Student: The target is a YezG family immunity protein from Gimesia: MIEGIEQFYQEVADSIQDAIPEEWVTARMEGVFYRDSILYLGEYTRKADGVARSFTTNEQGRSAFKGIRELFGNAEQSLWGRAIFELNAEGKFDMKLDYDDCDEDGYAIYDEERESKEIEERHRRLTR

The starting binder is a nanobody, numbered sequentially along its chain: EVQLVESGGGLVQAGGSLRLSCVASGIDSTIDDMAWYRQPPGNERDWVATILGDKAFYADSVKGRFTVSRDNAKNTLYLQMNSLEPEDTATYYCWDDLNNIWGQGTLVTVSS

Structure prediction before any mutation:
Amino acid sequence: MIEGIEQFYQEVADSIQDAIPEEWVTARMEGVFYRDSILYLGEYTRKADGVARSFTTNEQGRSAFKGIRELFGNAEQSLWGRAIFELNAEGKFDMKLDYDDCDEDGYAIYDEERESKEIEERHRRLTR
Amino acid sequence: EVQLVESGGGLVQAGGSLRLSCVASGIDSTIDDMAWYRQPPGNERDWVATILGDKAFYADSVKGRFTVSRDNAKNTLYLQMNSLEPEDTATYYCWDDLNNIWGQGTLVTVSS
């Protein structure tokens, strides 16, 4: 367990709950760390009908998500360029780390085929 | 209230070009996380292109031929379509992710 990481996990979870405007069942916050920018994507499933919707990430969540990655670097762990923080309405979470397609400093390398496929899948969920 | 209005569709011969516009009203000053879809006659609506943050993404069928872009001063999303093929014939829709709002569509017909 990396020292201090539990506080950042809690801050991400709190930020997601604050950002979603209705009752929900599951939520996720994705971060993609490119060398010159960071992409944050929020998504949840509505409790009423199970339909997927997006949410705008807030500053607390983005800062905490970034803090998690910084802790990995400080702990001499391998750095990941992409991660998904998943949360359910009961407060249980999991963070899935992705080390693929990253440069030597752990930043995500743009892969047009991969990124376009992931965006298409996201949009399929959001327009169902 | 967010509203999206597409324009720029029409009849064009194969190999030609068109530029579609989607004017958004009622959103923040930044076009972010918006997409183009198309619905060919008698078929499901297919994803075409997305602008998200500072990145653009494209379906395989349009890569290298279509370009999505934005002008935040005009709250307008564009789709530049080049080297058009008859298979590009469809009603083109603009979609806003955060509000889950669709425009009414603009028809593009590509004749051989």

How does it sit?

Tutor: Every structure and binding effect here is computed, not measured. The nanobody's Trp47, Thr50, Phe57 and Trp95 lie along the target's helical stretch from Glu115 to Thr127. Its CDR2 also reaches strand residues Tyr34, Leu39 and Leu41, while Asp97 in CDR3 forms a salt bridge with target Arg122.

Student: The first round is Lys55→Arg, in CDR2. How does affinity compare?

Tutor: It is predicted to be comparable, so the starting design remains the incumbent. Arginine keeps lysine's contact with target Tyr34, reaches Tyr110 and pairs with Asp36, without evident benefit.

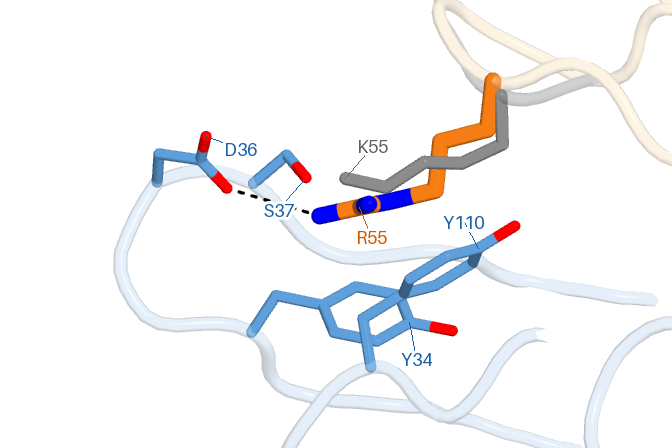
Lys55→Arg near target Tyr34, Asp36 and Tyr110, with the old side chain gray, the new one orange and target residues blue. Throughout, dashed lines are the polar contacts of just the one model drawn; the text counts only contacts that most of the models share.

Student: Would Asp33→Glu + Leu52→Ile + Gly53→Ser improve our hit?

Tutor: Yes, a predicted improvement, and all three carry forward. In CDR1, Asp33 only grazes target Arg122 and His123; the longer glutamate makes a salt bridge to the first and a hydrogen bond to the second. Binder Tyr37 also engages that histidine. Ile52 keeps leucine's contacts, and Ser53 makes no lasting ones. The glutamate is a plausible cause, but no edit is isolated.

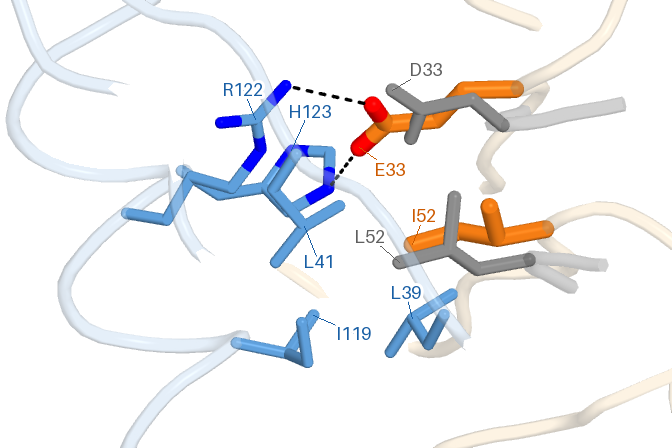
Leu52→Ile and Asp33→Glu with target Leu39, Leu41, Arg122 and His123.

Student: Does Asn100→Phe, in CDR3, make a better or worse binder?

Tutor: Neither, by prediction, so the incumbent stays. The ring retains asparagine's contact with target Arg53 and adds Leu126, but that extra hydrophobic contact seems to count for little.

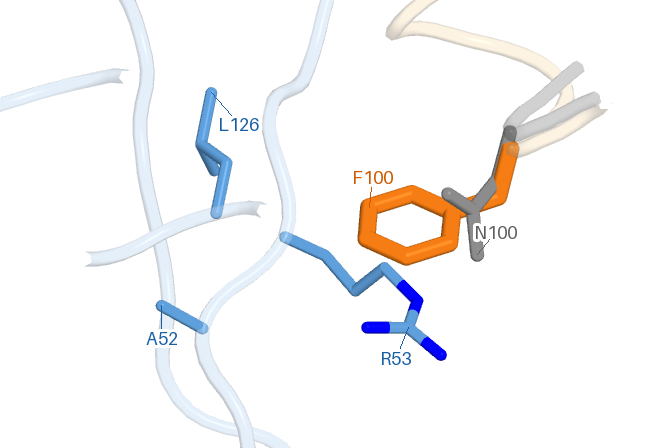
Asn100→Phe with target Arg53 and Leu126.

Student: Is Phe57→Leu, in CDR2, worth it?

Tutor: Probably not; binding is predicted to fall sharply. Phenylalanine rests against Glu115, Ser116 and Ile119 on the target helix. Leucine trades Ser116 for Tyr110, and presumably covers this surface less well than a broad ring.

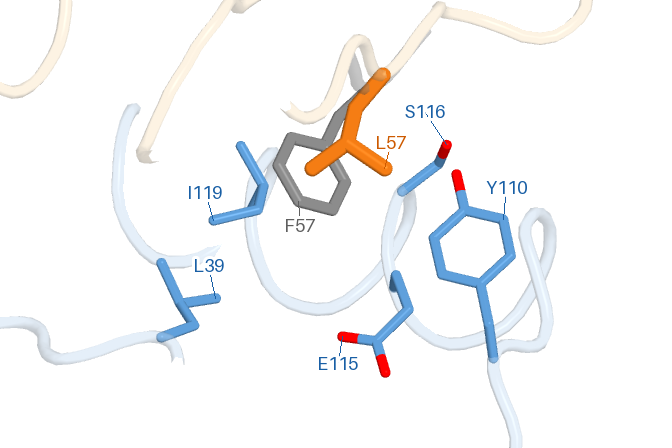
Phe57→Leu with target Tyr110, Glu115, Ser116 and Ile119.

Student: Imagine Ala56→Leu + Phe57→Ile + Leu98→Met. What happens to affinity?

Tutor: It is predicted to be far lower, with no reliable placement of the binder. In the incumbent, Ala56's backbone bonds to target Tyr110, and Leu98 merely brushes target Ser54 and Thr56. Losing the Phe57 ring is a suspect, though the three effects can't be separated.

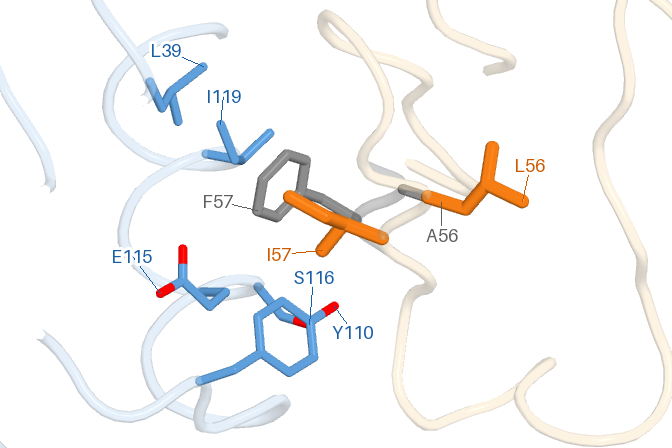
Phe57→Ile and Ala56→Leu with target Tyr110, Glu115, Ser116 and Ile119.

Student: Would Phe57→Met be an improvement?

Tutor: No, a large predicted setback. Methionine touches the same three target helix residues, so the contacts alone don't explain it. A flexible chain may fit them less snugly than a rigid ring.

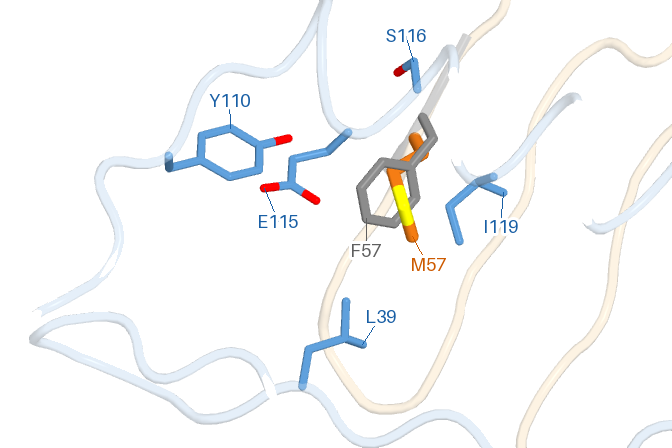
Phe57→Met with target Glu115, Ser116 and Ile119.

Student: Better or worse with Thr50→Ile, also in CDR2?

Tutor: Much worse in the prediction, which finds no dependable binding arrangement. Threonine nestles against target Ile119 and His123 and hydrogen-bonds to the histidine. Isoleucine is larger and lacks the hydroxyl; either difference could matter.

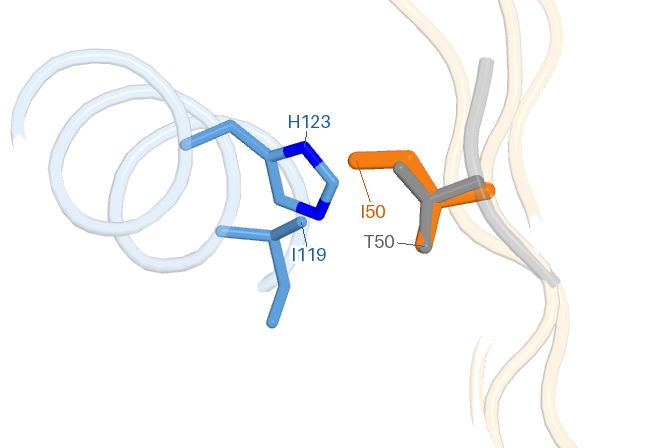
Thr50→Ile with target Ile119 and His123.

Student: What about Phe57→Val? Worth making?

Tutor: Probably not; a steep loss of binding is expected. Valine still meets target Glu115, Ser116 and Ile119, but offers much less surface. Taken with leucine and methionine, this suggests that being hydrophobic isn't enough here.

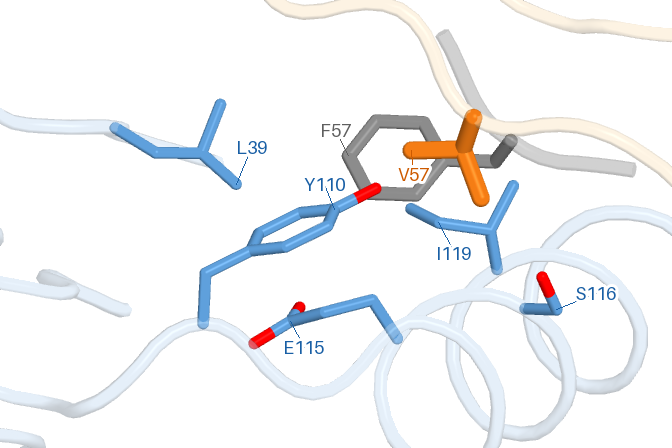
Phe57→Val with target Glu115, Ser116 and Ile119.

Student: How does affinity compare with Ala56→Pro, in CDR2?

Tutor: It is predicted to be far higher, making this the incumbent. The backbone hydrogen bond to target Tyr110 persists, and the changes lie elsewhere. Binder Asp32 now bonds to target Thr57, and binder Ser53 meets target Leu39, although binder Asp97 gives up a bond to target Ser54. Proline restricts the backbone, so it may hold the loop in a favorable shape.

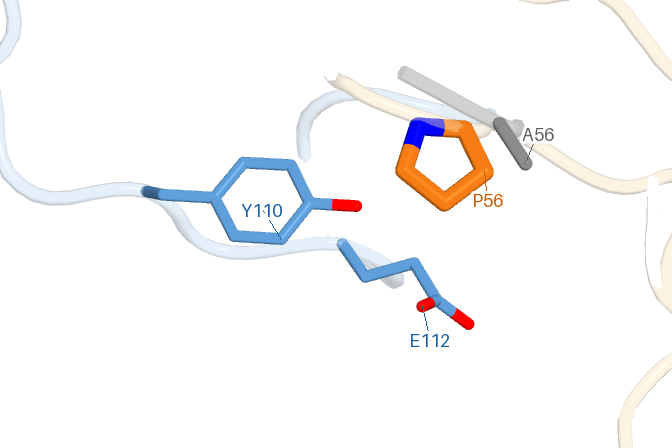
Ala56→Pro with target Tyr110 and Glu112.

Student: Would swapping in Tyr58→Pro improve things?

Tutor: No, the predicted setback is large. This CDR2 position still touches target Glu112 and keeps its backbone bond to Ser116, but the new contacts of binder Asp32 and Ser53 disappear. Proline here may distort the loop and shift the binder.

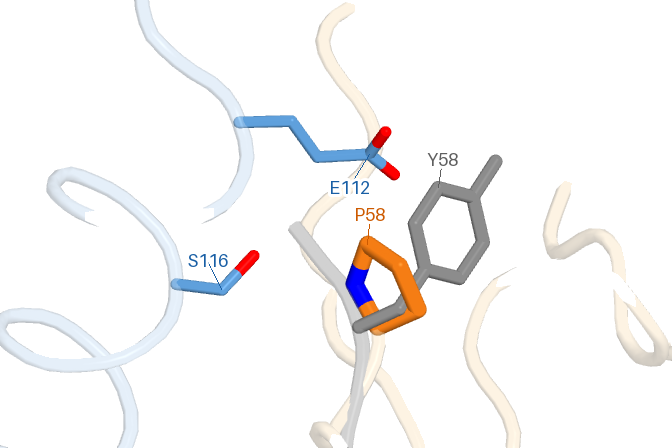
Tyr58→Pro with target Glu112 and Ser116.

Student: Does Thr50→Arg + Asp54→Tyr + Asn100→Thr give a better or worse binder?

Tutor: A far worse one is predicted, without a trustworthy docked position. Gone are the side chains that bond to target His123 and Ser37 and touch Arg53. Arginine could crowd the space by the target's Ile119 and His123, but any of these edits may contribute.

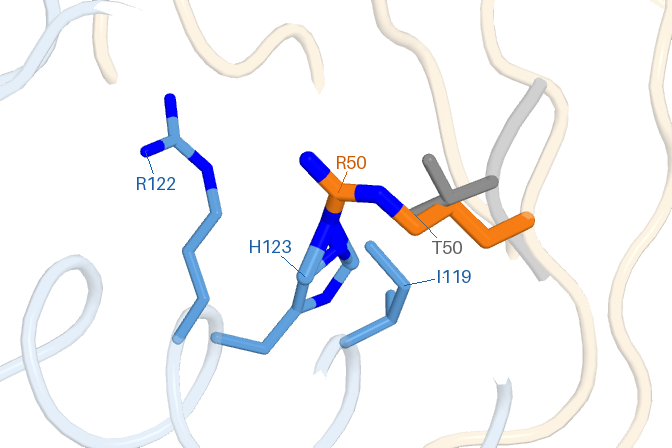
Thr50→Arg with target Ile119, Arg122 and His123.

Student: Is Asp54→Trp, in CDR2, worth it?

Tutor: Probably not; modelled binding drops heavily. The aspartate sits near the like-charged target Asp36, but also hydrogen-bonds to target Ser37. Tryptophan finds no stable partner, and the neighboring Lys55 loses its own bond to that serine. The small polar residue appears to be worth its possible repulsion.

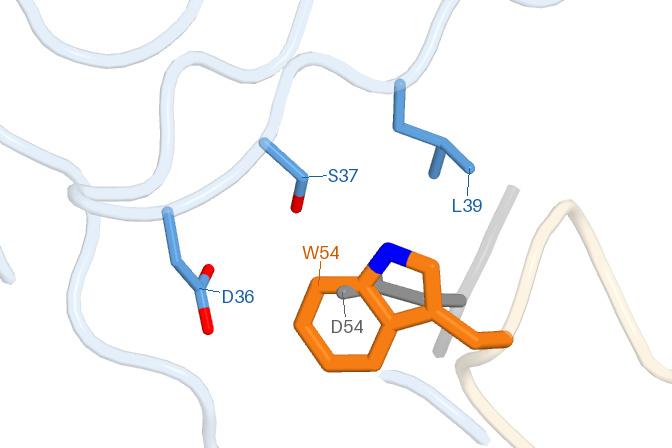
Asp54→Trp with target Asp36, Ser37 and Leu39.

Student: Suppose the only differences are Pro56→Leu + Asp97→Asn + Leu98→Tyr. How is affinity?

Tutor: Far lower, as computed. Leu56 keeps the backbone bond to target Tyr110, but both CDR3 positions lose their hydrogen bonds to target Thr56. The Asp32 and Ser53 contacts that arrived with the binder's proline also go. Its removal may matter, though this round can't apportion the loss.

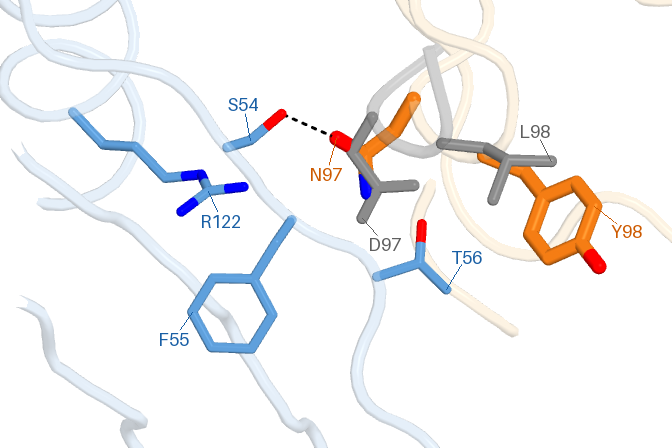
Asp97→Asn and Leu98→Tyr with target Ser54, Phe55 and Thr56.

Student: Would Ile31→Asp + Thr50→Pro + Ile52→Leu improve our hit?

Tutor: No, it is a major predicted setback, and the binder's position becomes uncertain. Ile31 has no persistent target contact to lose, and leucine at 52 is the starting residue. That points tentatively to Pro50, which can't make threonine's hydrogen bond to target His123.

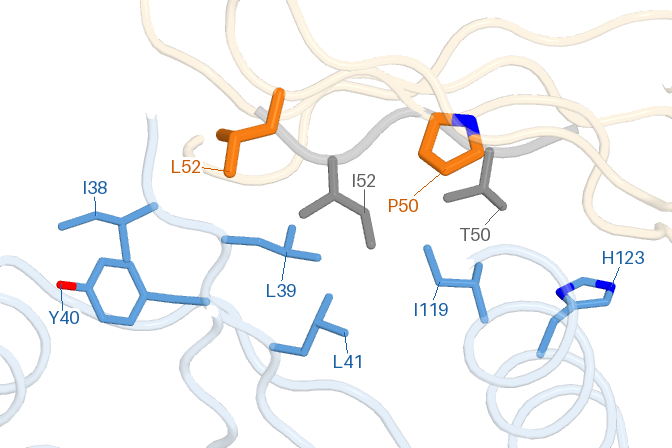
Ile52→Leu and Thr50→Pro with target Leu39, Leu41, Ile119 and His123.

Student: Better or worse with Lys55→Leu?

Tutor: Much worse, by prediction. In this incumbent, lysine lies against target Tyr34, Leu39 and Tyr110, forms a salt bridge with Asp36 and bonds to Ser37. Leucine keeps only Tyr34 and Leu39. Since arginine is tolerated in the starting design, a long, positive side chain seems to be what counts.

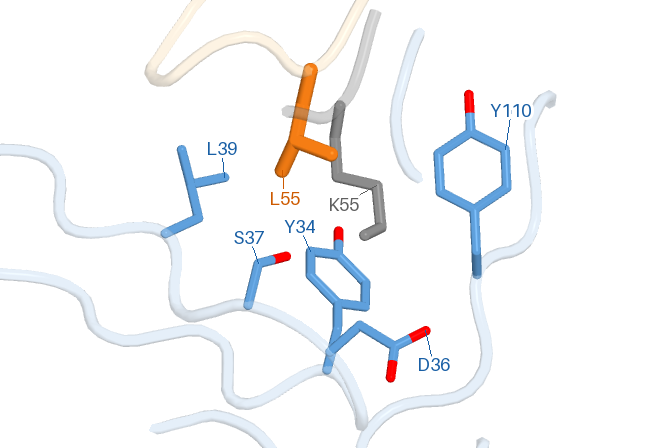
Lys55→Leu with target Tyr34, Asp36, Ser37, Leu39 and Tyr110.

Student: And Ile52→Ala, in CDR2? Worth it?

Tutor: Probably, yes. A gain in binding is predicted, and it becomes the incumbent. Isoleucine touches target Leu39 and Leu41; alanine keeps only Leu39, while binder Glu33 now reaches Leu41. The smaller side chain may leave room for that glutamate to settle against the strand.

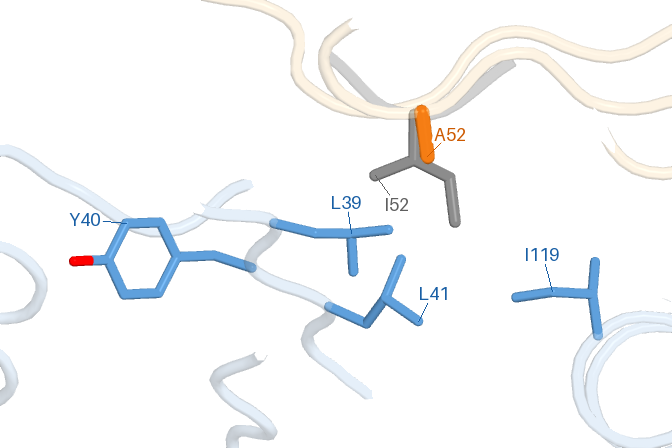
Ile52→Ala with target Leu39 and Leu41.

Student: How does affinity compare with Asp32→Pro, in CDR1?

Tutor: It is predicted to be lower, so the incumbent stays. Proline loses aspartate's hydrogen bond to target Thr57 and offers no lasting replacement. Binder Ala52 and Asp54 also lose touch with target Leu39 and Ser37, suggesting that the disturbance spreads into CDR2.

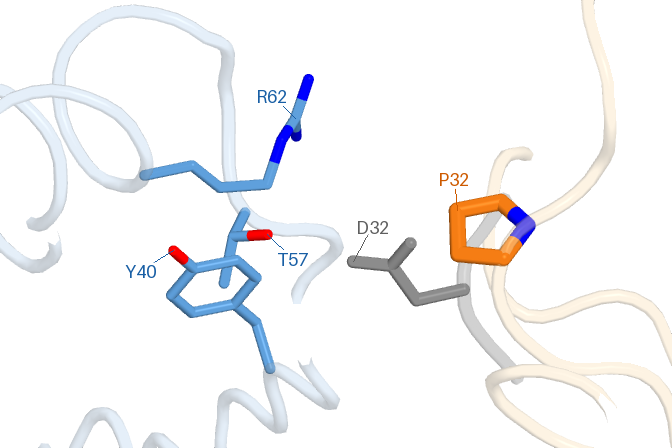
Asp32→Pro with target Tyr40, Thr57 and Arg62.

Student: Which design comes out best overall?

Tutor: The one carrying Asp33→Glu + Leu52→Ala + Gly53→Ser + Ala56→Pro, predicted to bind far better than the start, with a confidently modelled interface: EVQLVESGGGLVQAGGSLRLSCVASGIDSTIDEMAWYRQPPGNERDWVATIASDKPFYADSVKGRFTVSRDNAKNTLYLQMNSLEPEDTATYYCWDDLNNIWGQGTLVTVSS

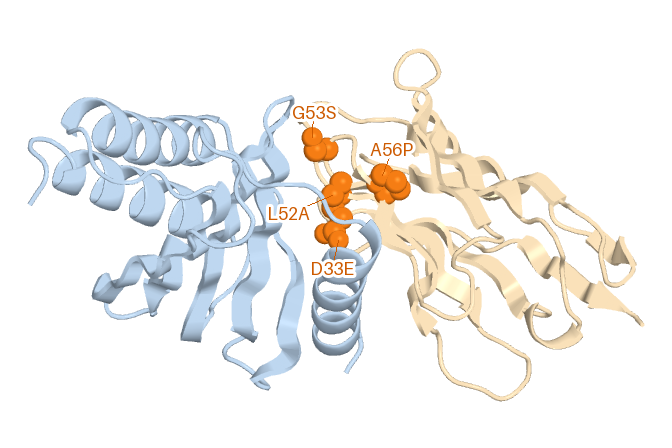
The final complex, with the target pale blue, the binder pale orange and side chains that differ from the start as orange spheres.

Student: So what does this target want from a binder?

Tutor: Along the target helix, the predictions favor the aromatic Phe57 against Ile119 and the small, hydroxyl-bearing Thr50 beside His123. Binder Glu33 supplies an acid for target Arg122, though it is never tested alone. The binder's Tyr37, Trp47 and Trp95 add aromatic contacts, but are never varied.

Toward the target's strands and loops, they favor a compact Ala52 by Leu39, a small polar Asp54 by Ser37, a positive residue at binder position 55 facing Asp36, and Asp32 bonding to Thr57. Proline at binder position 56 gives the largest predicted gain, perhaps by shaping CDR2.

They disfavor aliphatic replacements for Phe57, replacing Thr50, tryptophan at 54, leucine at 55, and proline at 32 or 58. Extra contacts alone, as with Arg55 or Phe100, bring no predicted gain.